# Tuning a minibinder against a sigma-70 region 4 protein

The target is an RNA polymerase sigma-70 region 4 domain-containing protein from Chloroflexota.

Target sequence: MSAEAIIHQCECEVCKAGLEAEIVKSHQRINLFLSRLNEPQRRWYAATLSEEGDSPSDCQLALITGLDEKTIRRGKAEMQDQLSFLPADRQRREGGGRLRAEKKTRS

Starting binder: SPERNREISKGLIEALAQVTEDEEIKEKLREAAELDSAEEQLEELKEIAEDAPEDEKPLIKFVIKMVEKIMKKS

This is the structural model for those sequences.
Amino acid sequence: MSAEAIIHQCECEVCKAGLEAEIVKSHQRINLFLSRLNEPQRRWYAATLSEEGDSPSDCQLALITGLDEKTIRRGKAEMQDQLSFLPADRQRREGGGRLRAEKKTRS
Amino acid sequence: SPERNREISKGLIEALAQVTEDEEIKEKLREAAELDSAEEQLEELKEIAEDAPEDEKPLIKFVIKMVEKIMKKS
């Protein structure tokens, strides 16, 4: 195995046992696609997998993708933050930052 | 920004094309990557997913979901 293209082999119980061909193929294609992504994209893709209707746990995603659970949690946080279209957060806060207060302090 | 959304979407579609085995689908993905906006790219991806072999559909659908999430951020 060289350093050029390492495609993670899914370590979940189904793939190790080889019992469900469709699941094995699905996880293989996930890892093939991951091999073409850069590091942030891999985190984001794994986070998207967790949003399916029967989401795998972080531990299960780590077995499938080879990403650390910390990396998966980071991707989830990044996608949740990027995907939030909540109004300036709960209506109780002023929109925008506090930049005017800071500028006022300087001047 | 719309331009950032398009560039991110383009990168994802190009990665998808690289791993797609069906040559007709691969070519459609490459053409979709060059569309002028993430919205146009998303609509073409949905059409491509309908035509794709069953074993290719899930990956295309994940890319669709990623693009939709990126666009909602804008």
């Amino acid at each position: 195995m060289s350093a050029e293209a390492i495609i993670h082999q899914c370590e979940c119980e189904v793939c190790k046992a080889g019992l469900e061909a469709e699941i094995v193929k699905s996880h293989q294609r996930i890892n093939l696609f991951l091999s073409r992504l850069n590091e942030p994209q891999r985190r984001w893709y794994a986070a998207t997998l967790s949003e399916e209707g029967d989401s795998p746990s972080d531990c299960q995603l780590a077995l499938i993708t080879g990403l650390d659970e910390k990396t998966i949690r980071r991707g989830k946080a990044e996608m949740q933050d990027q995907l939030s279209f909540l109004p300036a957060d709960r209506q109780r806060r002023e929109g925008g930052g506090r930049l005017r207060a800071e500028k006022k302090t300087r001047s | 920004s719309p331009e950032r959304n398009r560039e991110i979407s383009k990168g994802l579609i190009e990665a998808l094309a690289q791993v797609t085995e069906d040559e007709e689908i691969k070519e459609k993905l490459r053409e979709a990557a060059e569309l002028d906006s993430a919205e146009e790219q998303l609509e073409e991806l949905k059409e491509i997913a309908e035509d794709a072999p069953e074993d290719e559909k899930p990956l295309i659908k994940f890319v669709i979901k990623m693009v939709e999430k990126i666009m909602k951020k804008s």

All structures and effects described here are predicted rather than measured, and real binding may differ.

## Step 1

Q: In the starting binder, our first template, A15 touches target F33 and R36, while M66, K69 and K73 line target W44, Y45, M79, Q82 and L83. What does A15->Y + M66->L + K69->H + K73->W do?

A: Predicted binding is reduced, and no reliable pose emerges. The added rings may crowd the interface, but no single mutation can be blamed.

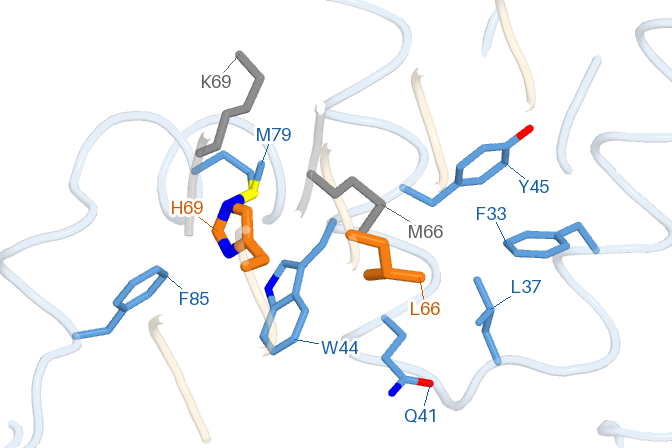
M66->L and K69->H near target W44, Y45 and M79, with old side chains gray, new ones orange and target residues blue. In every panel, a dashed line is a polar contact in that particular model; some don't hold up in repeat predictions, and the text doesn't count them.

## Step 2

Q: Binder D55 grazes target R29, V63 meets target F33, K73 meets target Q82, and M71 has no stable partner. How does D55->E + V63->W + M71->H + K73->E fare?

A: It ranks lower, with its placement uncertain. Tryptophan may be too large for position 63.

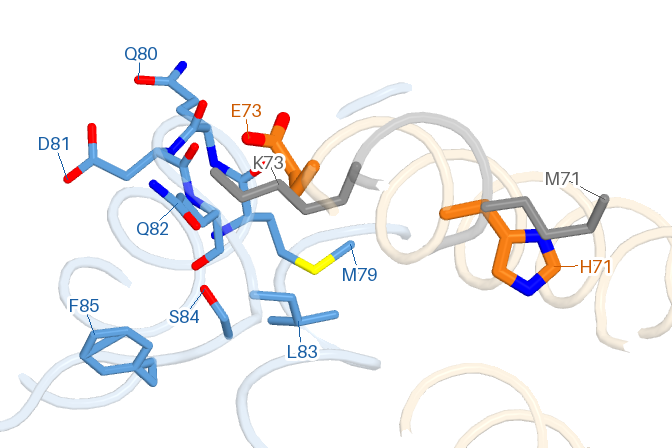
K73->E and M71->H near target M79, Q82 and L83.

## Step 3

Q: Near the end of binder helix 4, K72 brushes target F85 and K73 rests on target Q82. What about K72->A + K73->N?

A: The pair is predicted to be neutral and is not kept. N73 still meets target Q82, while A72 loses contact, suggesting that neither lysine is essential.

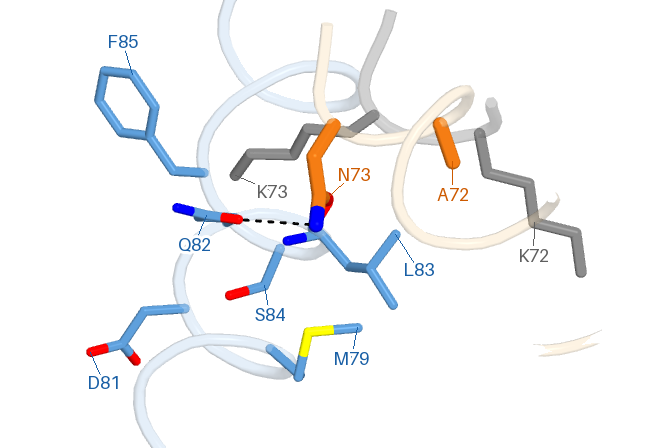
K73->N and K72->A beside target Q82 and F85.

## Step 4

Q: Binder A15, L16 and L59 surround target F33, and E56 grazes target R29. What follows from A15->E + L16->Y + E56->D + L59->F?

A: Predicted binding is unchanged, as is the template. Y16 and F59 lie against target F33 and D56 forms a salt bridge with target R29, but position 15 loosens its hold. Gains and losses may cancel.

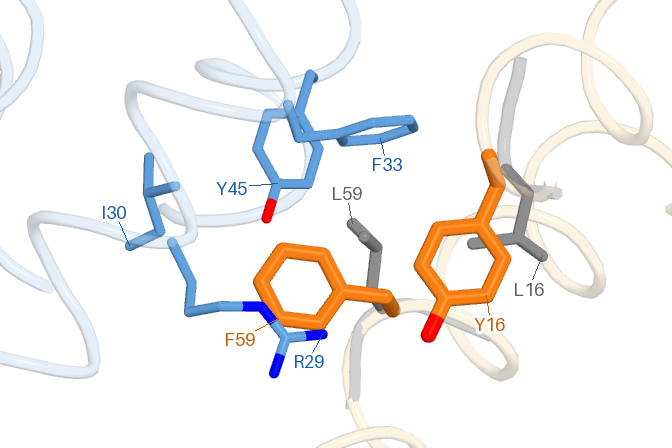
L59->F and L16->Y near target F33 and Y45, with the old binder overlaid on the new pose.

## Step 5

Q: In binder helix 4, P58 makes no lasting contact and L59 touches target F33 and Y45. What happens with P58->H + L59->M?

A: Predicted binding is greatly improved, and this becomes the template. In a shifted pose, H58 rests on target Y45 and hydrogen-bonds to target T48, while M59 spans target R29, F33 and Y45. Replacing proline may steady the helix, and flexible methionine may fit well between the rings, though their shares cannot be separated.

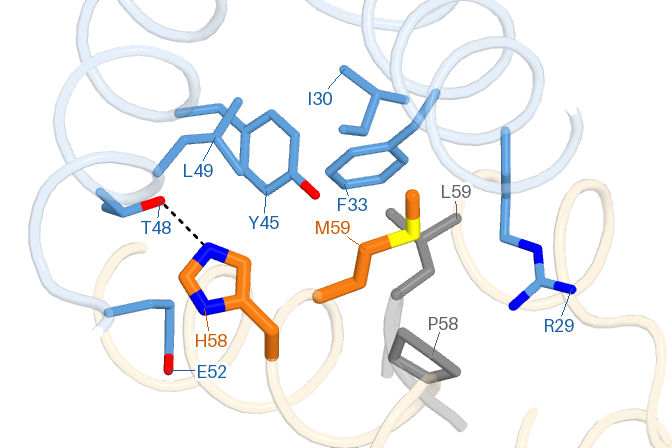
P58->H and L59->M against target R29, F33, Y45 and T48.

## Step 6

Q: Binder V19 sits on target L32 and F33, H58 bonds to target T48, and L12 and V63 make only glancing contacts. How does L12->M + V19->L + H58->N + V63->F compare?

A: It ranks far lower and cannot be placed with confidence. Enlarging both valines may overfill the space around target F33, and losing the histidine could add to the cost.

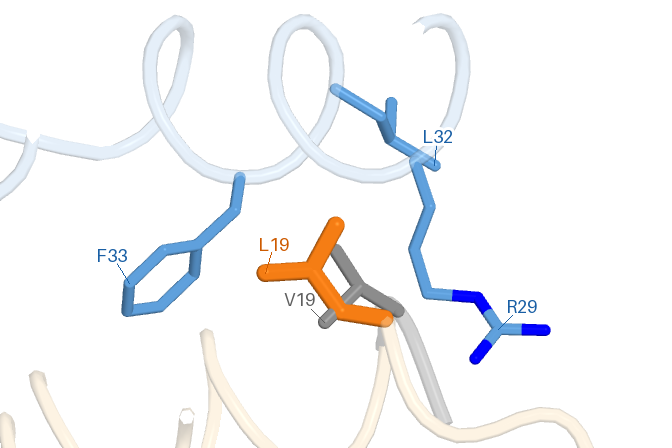
V19->L near target R29, L32 and F33, with the variant overlaid on the earlier pose.

## Step 7

Q: Binder loop residue E21 pairs with target K25, while H58, F62 and M66 together cover target F33, W44, Y45 and T48. What comes of E21->V + H58->L + F62->L + M66->L?

A: The modelled interface deteriorates. The binder shifts, the salt bridge and the hydrogen bond to target T48 vanish, and L62 misses target F33 and W44. Hydrophobicity alone may not replace the fit of the rings.

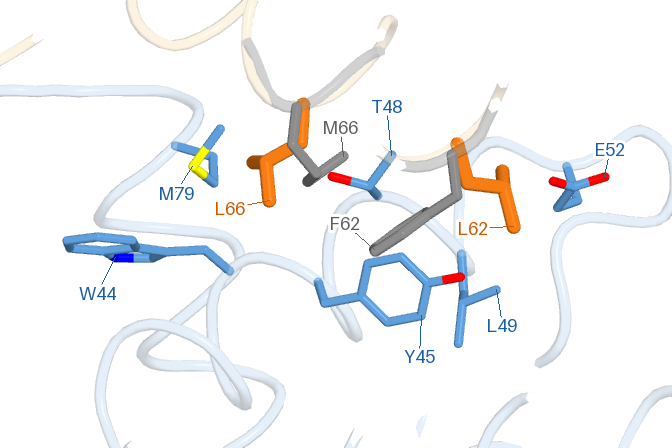
F62->L and M66->L near target W44 and Y45, with the old binder overlaid on the new pose.

## Step 8

Q: Binder D55 and E56 form salt bridges with target R29, A15 touches target R36, and H58 bonds to target T48. What is the effect of A15->M + D55->L + E56->V + H58->V?

A: It is expected to reduce affinity sharply. No dependable pose is found, plausibly because nonpolar side chains can supply neither the salt bridges nor the hydrogen bond.

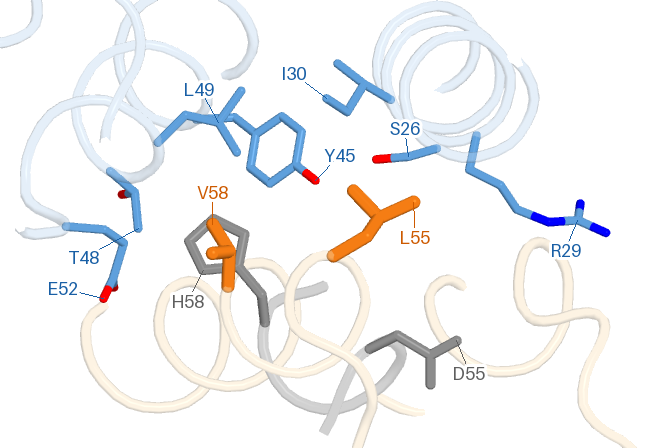
H58->V and D55->L near target R29, Y45 and T48.

## Step 9

Q: Binder M59 and F62 share target F33 and Y45, D55 pairs with target R29, and K69 leans on target W44. Where does D55->E + M59->H + F62->I + K69->S land?

A: It ranks lower. The pose moves, H59 and I62 both miss target F33, and H58 loses its hydrogen bond. Weaker central packing is a likely cause.

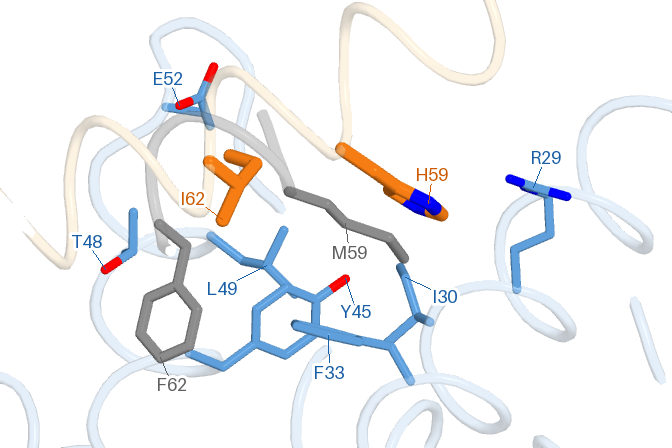
F62->I and M59->H near target R29, F33 and Y45.

## Step 10

Q: Binder L16, M59 and F62 all press on target F33, with H58 on target Y45 and T48. What does L16->A + H58->N + M59->F + F62->W bring?

A: Predicted binding is greatly reduced. N58 disengages, A16 scarcely reaches target F33, and W62 trades target F33 and W44 for L49 and E52. The larger ring may push the binder out of register.

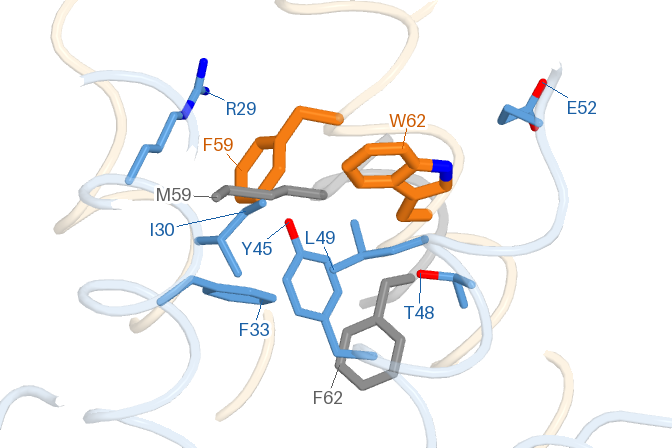
F62->W and M59->F near target F33, Y45 and L49.

## Step 11

Q: Binder E21 contacts target K25 and R29, and M66 touches target W44. What if we make E21->R + M66->T?

A: Predicted binding is unchanged, and the template stays. The pose shifts, R21 sits near the like charge of target R29, and T66 only skims target W44. Neither original contact seems decisive.

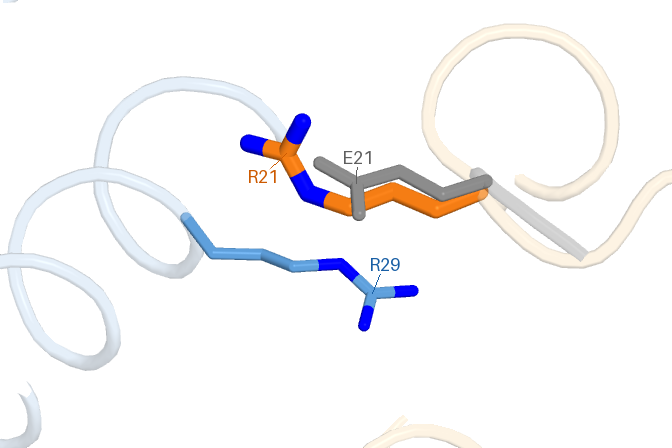
E21->R beside target R29, with the old binder overlaid on the new pose.

## Step 12

Q: Binder V19 meets target L32 and F33, and M59 meets target R29, F33 and Y45. How does V19->W + M59->Y turn out?

A: The pair is predicted to be deleterious. The binder docks differently, with W19 on target R36 and Y59 away from target Y45. The original arrangement may lack room for both rings.

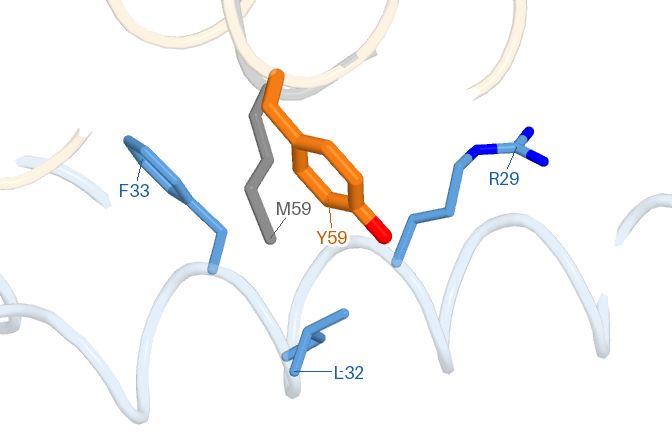
M59->Y near target R29, L32 and F33, with the old binder overlaid on the new pose.

## Step 13

Q: Binder L12 grazes target L37 and Q41, A15 touches target R36, and E21 and E56 pair with target K25 and R29. What results from L12->F + A15->V + E21->K + E56->K?

A: The modelled interface deteriorates badly. F12 and V15 gain packing on target F33 and L37, but both salt bridges disappear. Since step 11 tolerates a positive residue at 21, the charge reversal at 56 is the stronger suspect.

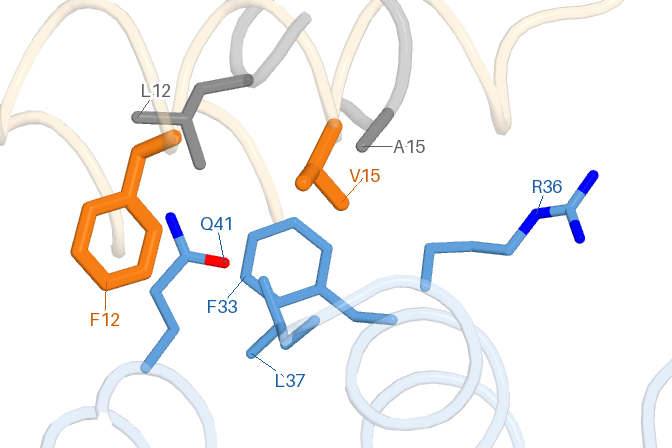
A15->V and L12->F near target F33, R36, L37 and Q41.

## Step 14

Q: Binder L12 brushes target Q41, D55 pairs with target R29, and M59 and M66 cover target F33, Y45 and W44. What about L12->Y + D55->A + M59->Y + M66->I?

A: This set is expected to reduce affinity. Y12 hydrogen-bonds to the backbone of target Q41, but A55 makes no salt bridge, and H58 and Y59 leave target Y45 as the pose shifts. The central losses probably outweigh the new bond.

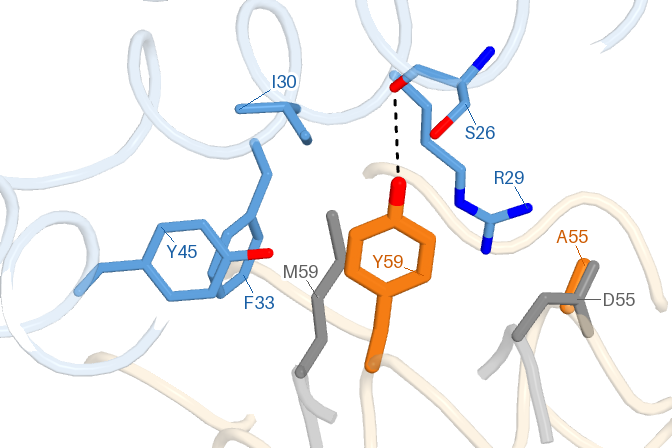
M59->Y and D55->A near target R29, F33 and Y45.

## Step 15

Q: Binder D55 and E56 pair with target R29, K69 touches target W44, and K61 has no regular partner. How does D55->E + E56->D + K61->R + K69->L perform?

A: It ranks higher and becomes the template. D56 keeps the salt bridge, E55 and L69 only graze the target, and R61 stays clear. These contacts do not explain the gain.

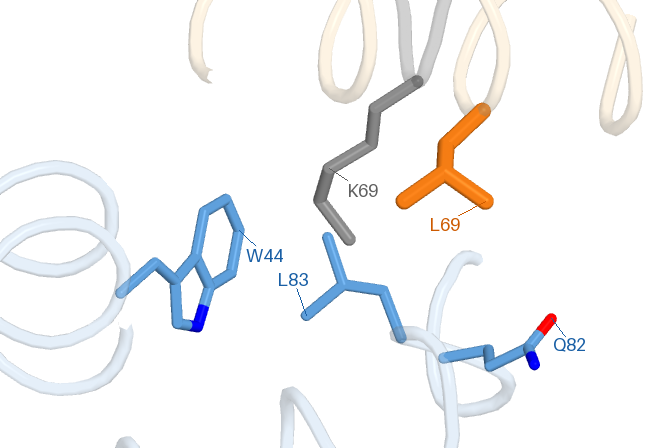
K69->L near target W44, Q82 and L83.

## Step 16

Q: Binder Q18, in helix 1, hydrogen-bonds to target R36, as H58 does to target T48. What does Q18->M + H58->R change?

A: The mutations are predicted to be neutral and are dropped. M18 lies against target L32 and R36, and R58 against target L49. Packing by these long side chains may offset the lost bonds.

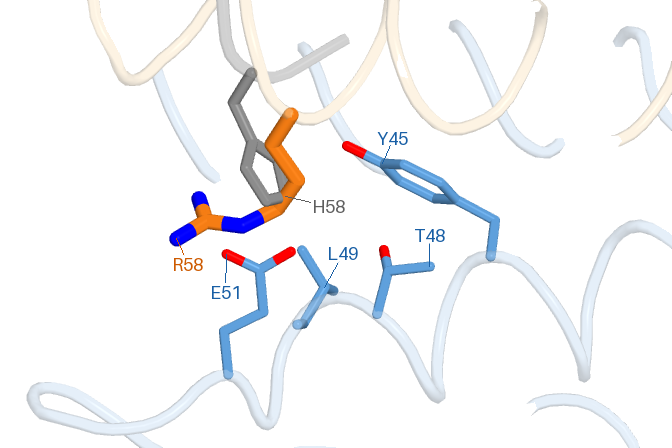
H58->R near target Y45, T48 and L49.

## Step 17

Q: With binder Q18 bonded to target R36 and D56 paired with target R29, what happens on making Q18->E + D56->E?

A: Predicted binding is unchanged, so the template stands. E18 forms a salt bridge with target R36, and E56 keeps the one with target R29. Trading one polar interaction for another apparently gains little.

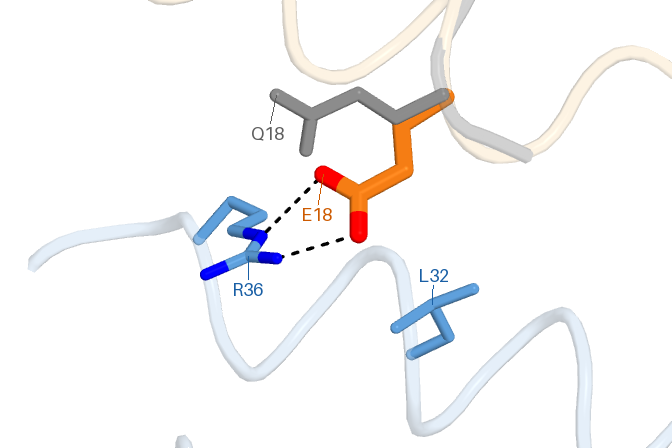
Q18->E beside target L32 and R36.

## Step 18

Q: Binder K73 touches target L86, while R4 in helix 1 and loop residues T20 and S74 make no persistent contact. How does R4->H + T20->V + K73->N + S74->Q fare?

A: It is expected to enhance affinity and is carried forward. N73 hydrogen-bonds to the backbone of target Q82 and L83, while the other three stay off the target. The amide may anchor the helix end, but it also appears in neutral step 3, so context or the accompanying mutations probably matter.

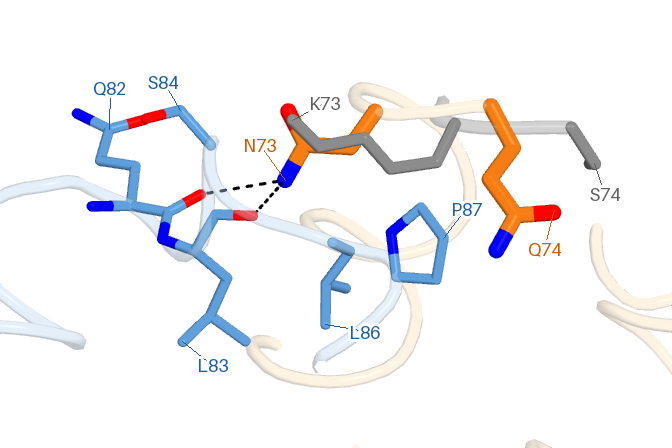
K73->N and S74->Q near target Q82, L83 and L86.

## What this target wants

The best design comes from step 18 and ranks far higher than the start, with a confidently predicted interface. It carries R4->H + T20->V + D55->E + E56->D + P58->H + L59->M + K61->R + K69->L + K73->N + S74->Q.

Final binder: SPEHNREISKGLIEALAQVVEDEEIKEKLREAAELDSAEEQLEELKEIAEDAPEEDKHMIRFVIKMVELIMKNQ

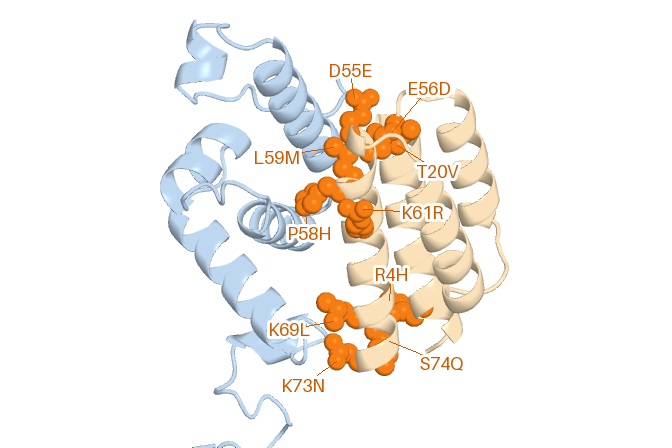
The final complex, with the target pale blue, the binder pale orange and side chains that differ from the start as orange spheres.

The predictions favor a hydrophobic center over target F33, W44 and Y45, built on flexible methionine at binder position 59 and phenylalanine at 62. Compact A15 and aliphatic L16 and V19 cover target F33 from helix 1. Position 58 suits a side chain that is polar yet able to pack: histidine finally rests on target Y45, T48 and L49 and hydrogen-bonds to target E52, and arginine appears tolerable.

Around that center, they favor an acid at binder position 56 facing target R29, nonpolar M66 and L69 near target L83, and N73 against the target backbone. Binder positions 18 and 21 look permissive.

The predictions disfavor designs that replace F62, remove the negative charge at 56, or put large rings at 19 or 63 or polar rings at 59. Each warning rests on combined mutations, but together they suggest that extra contacts seldom repay disturbing the center.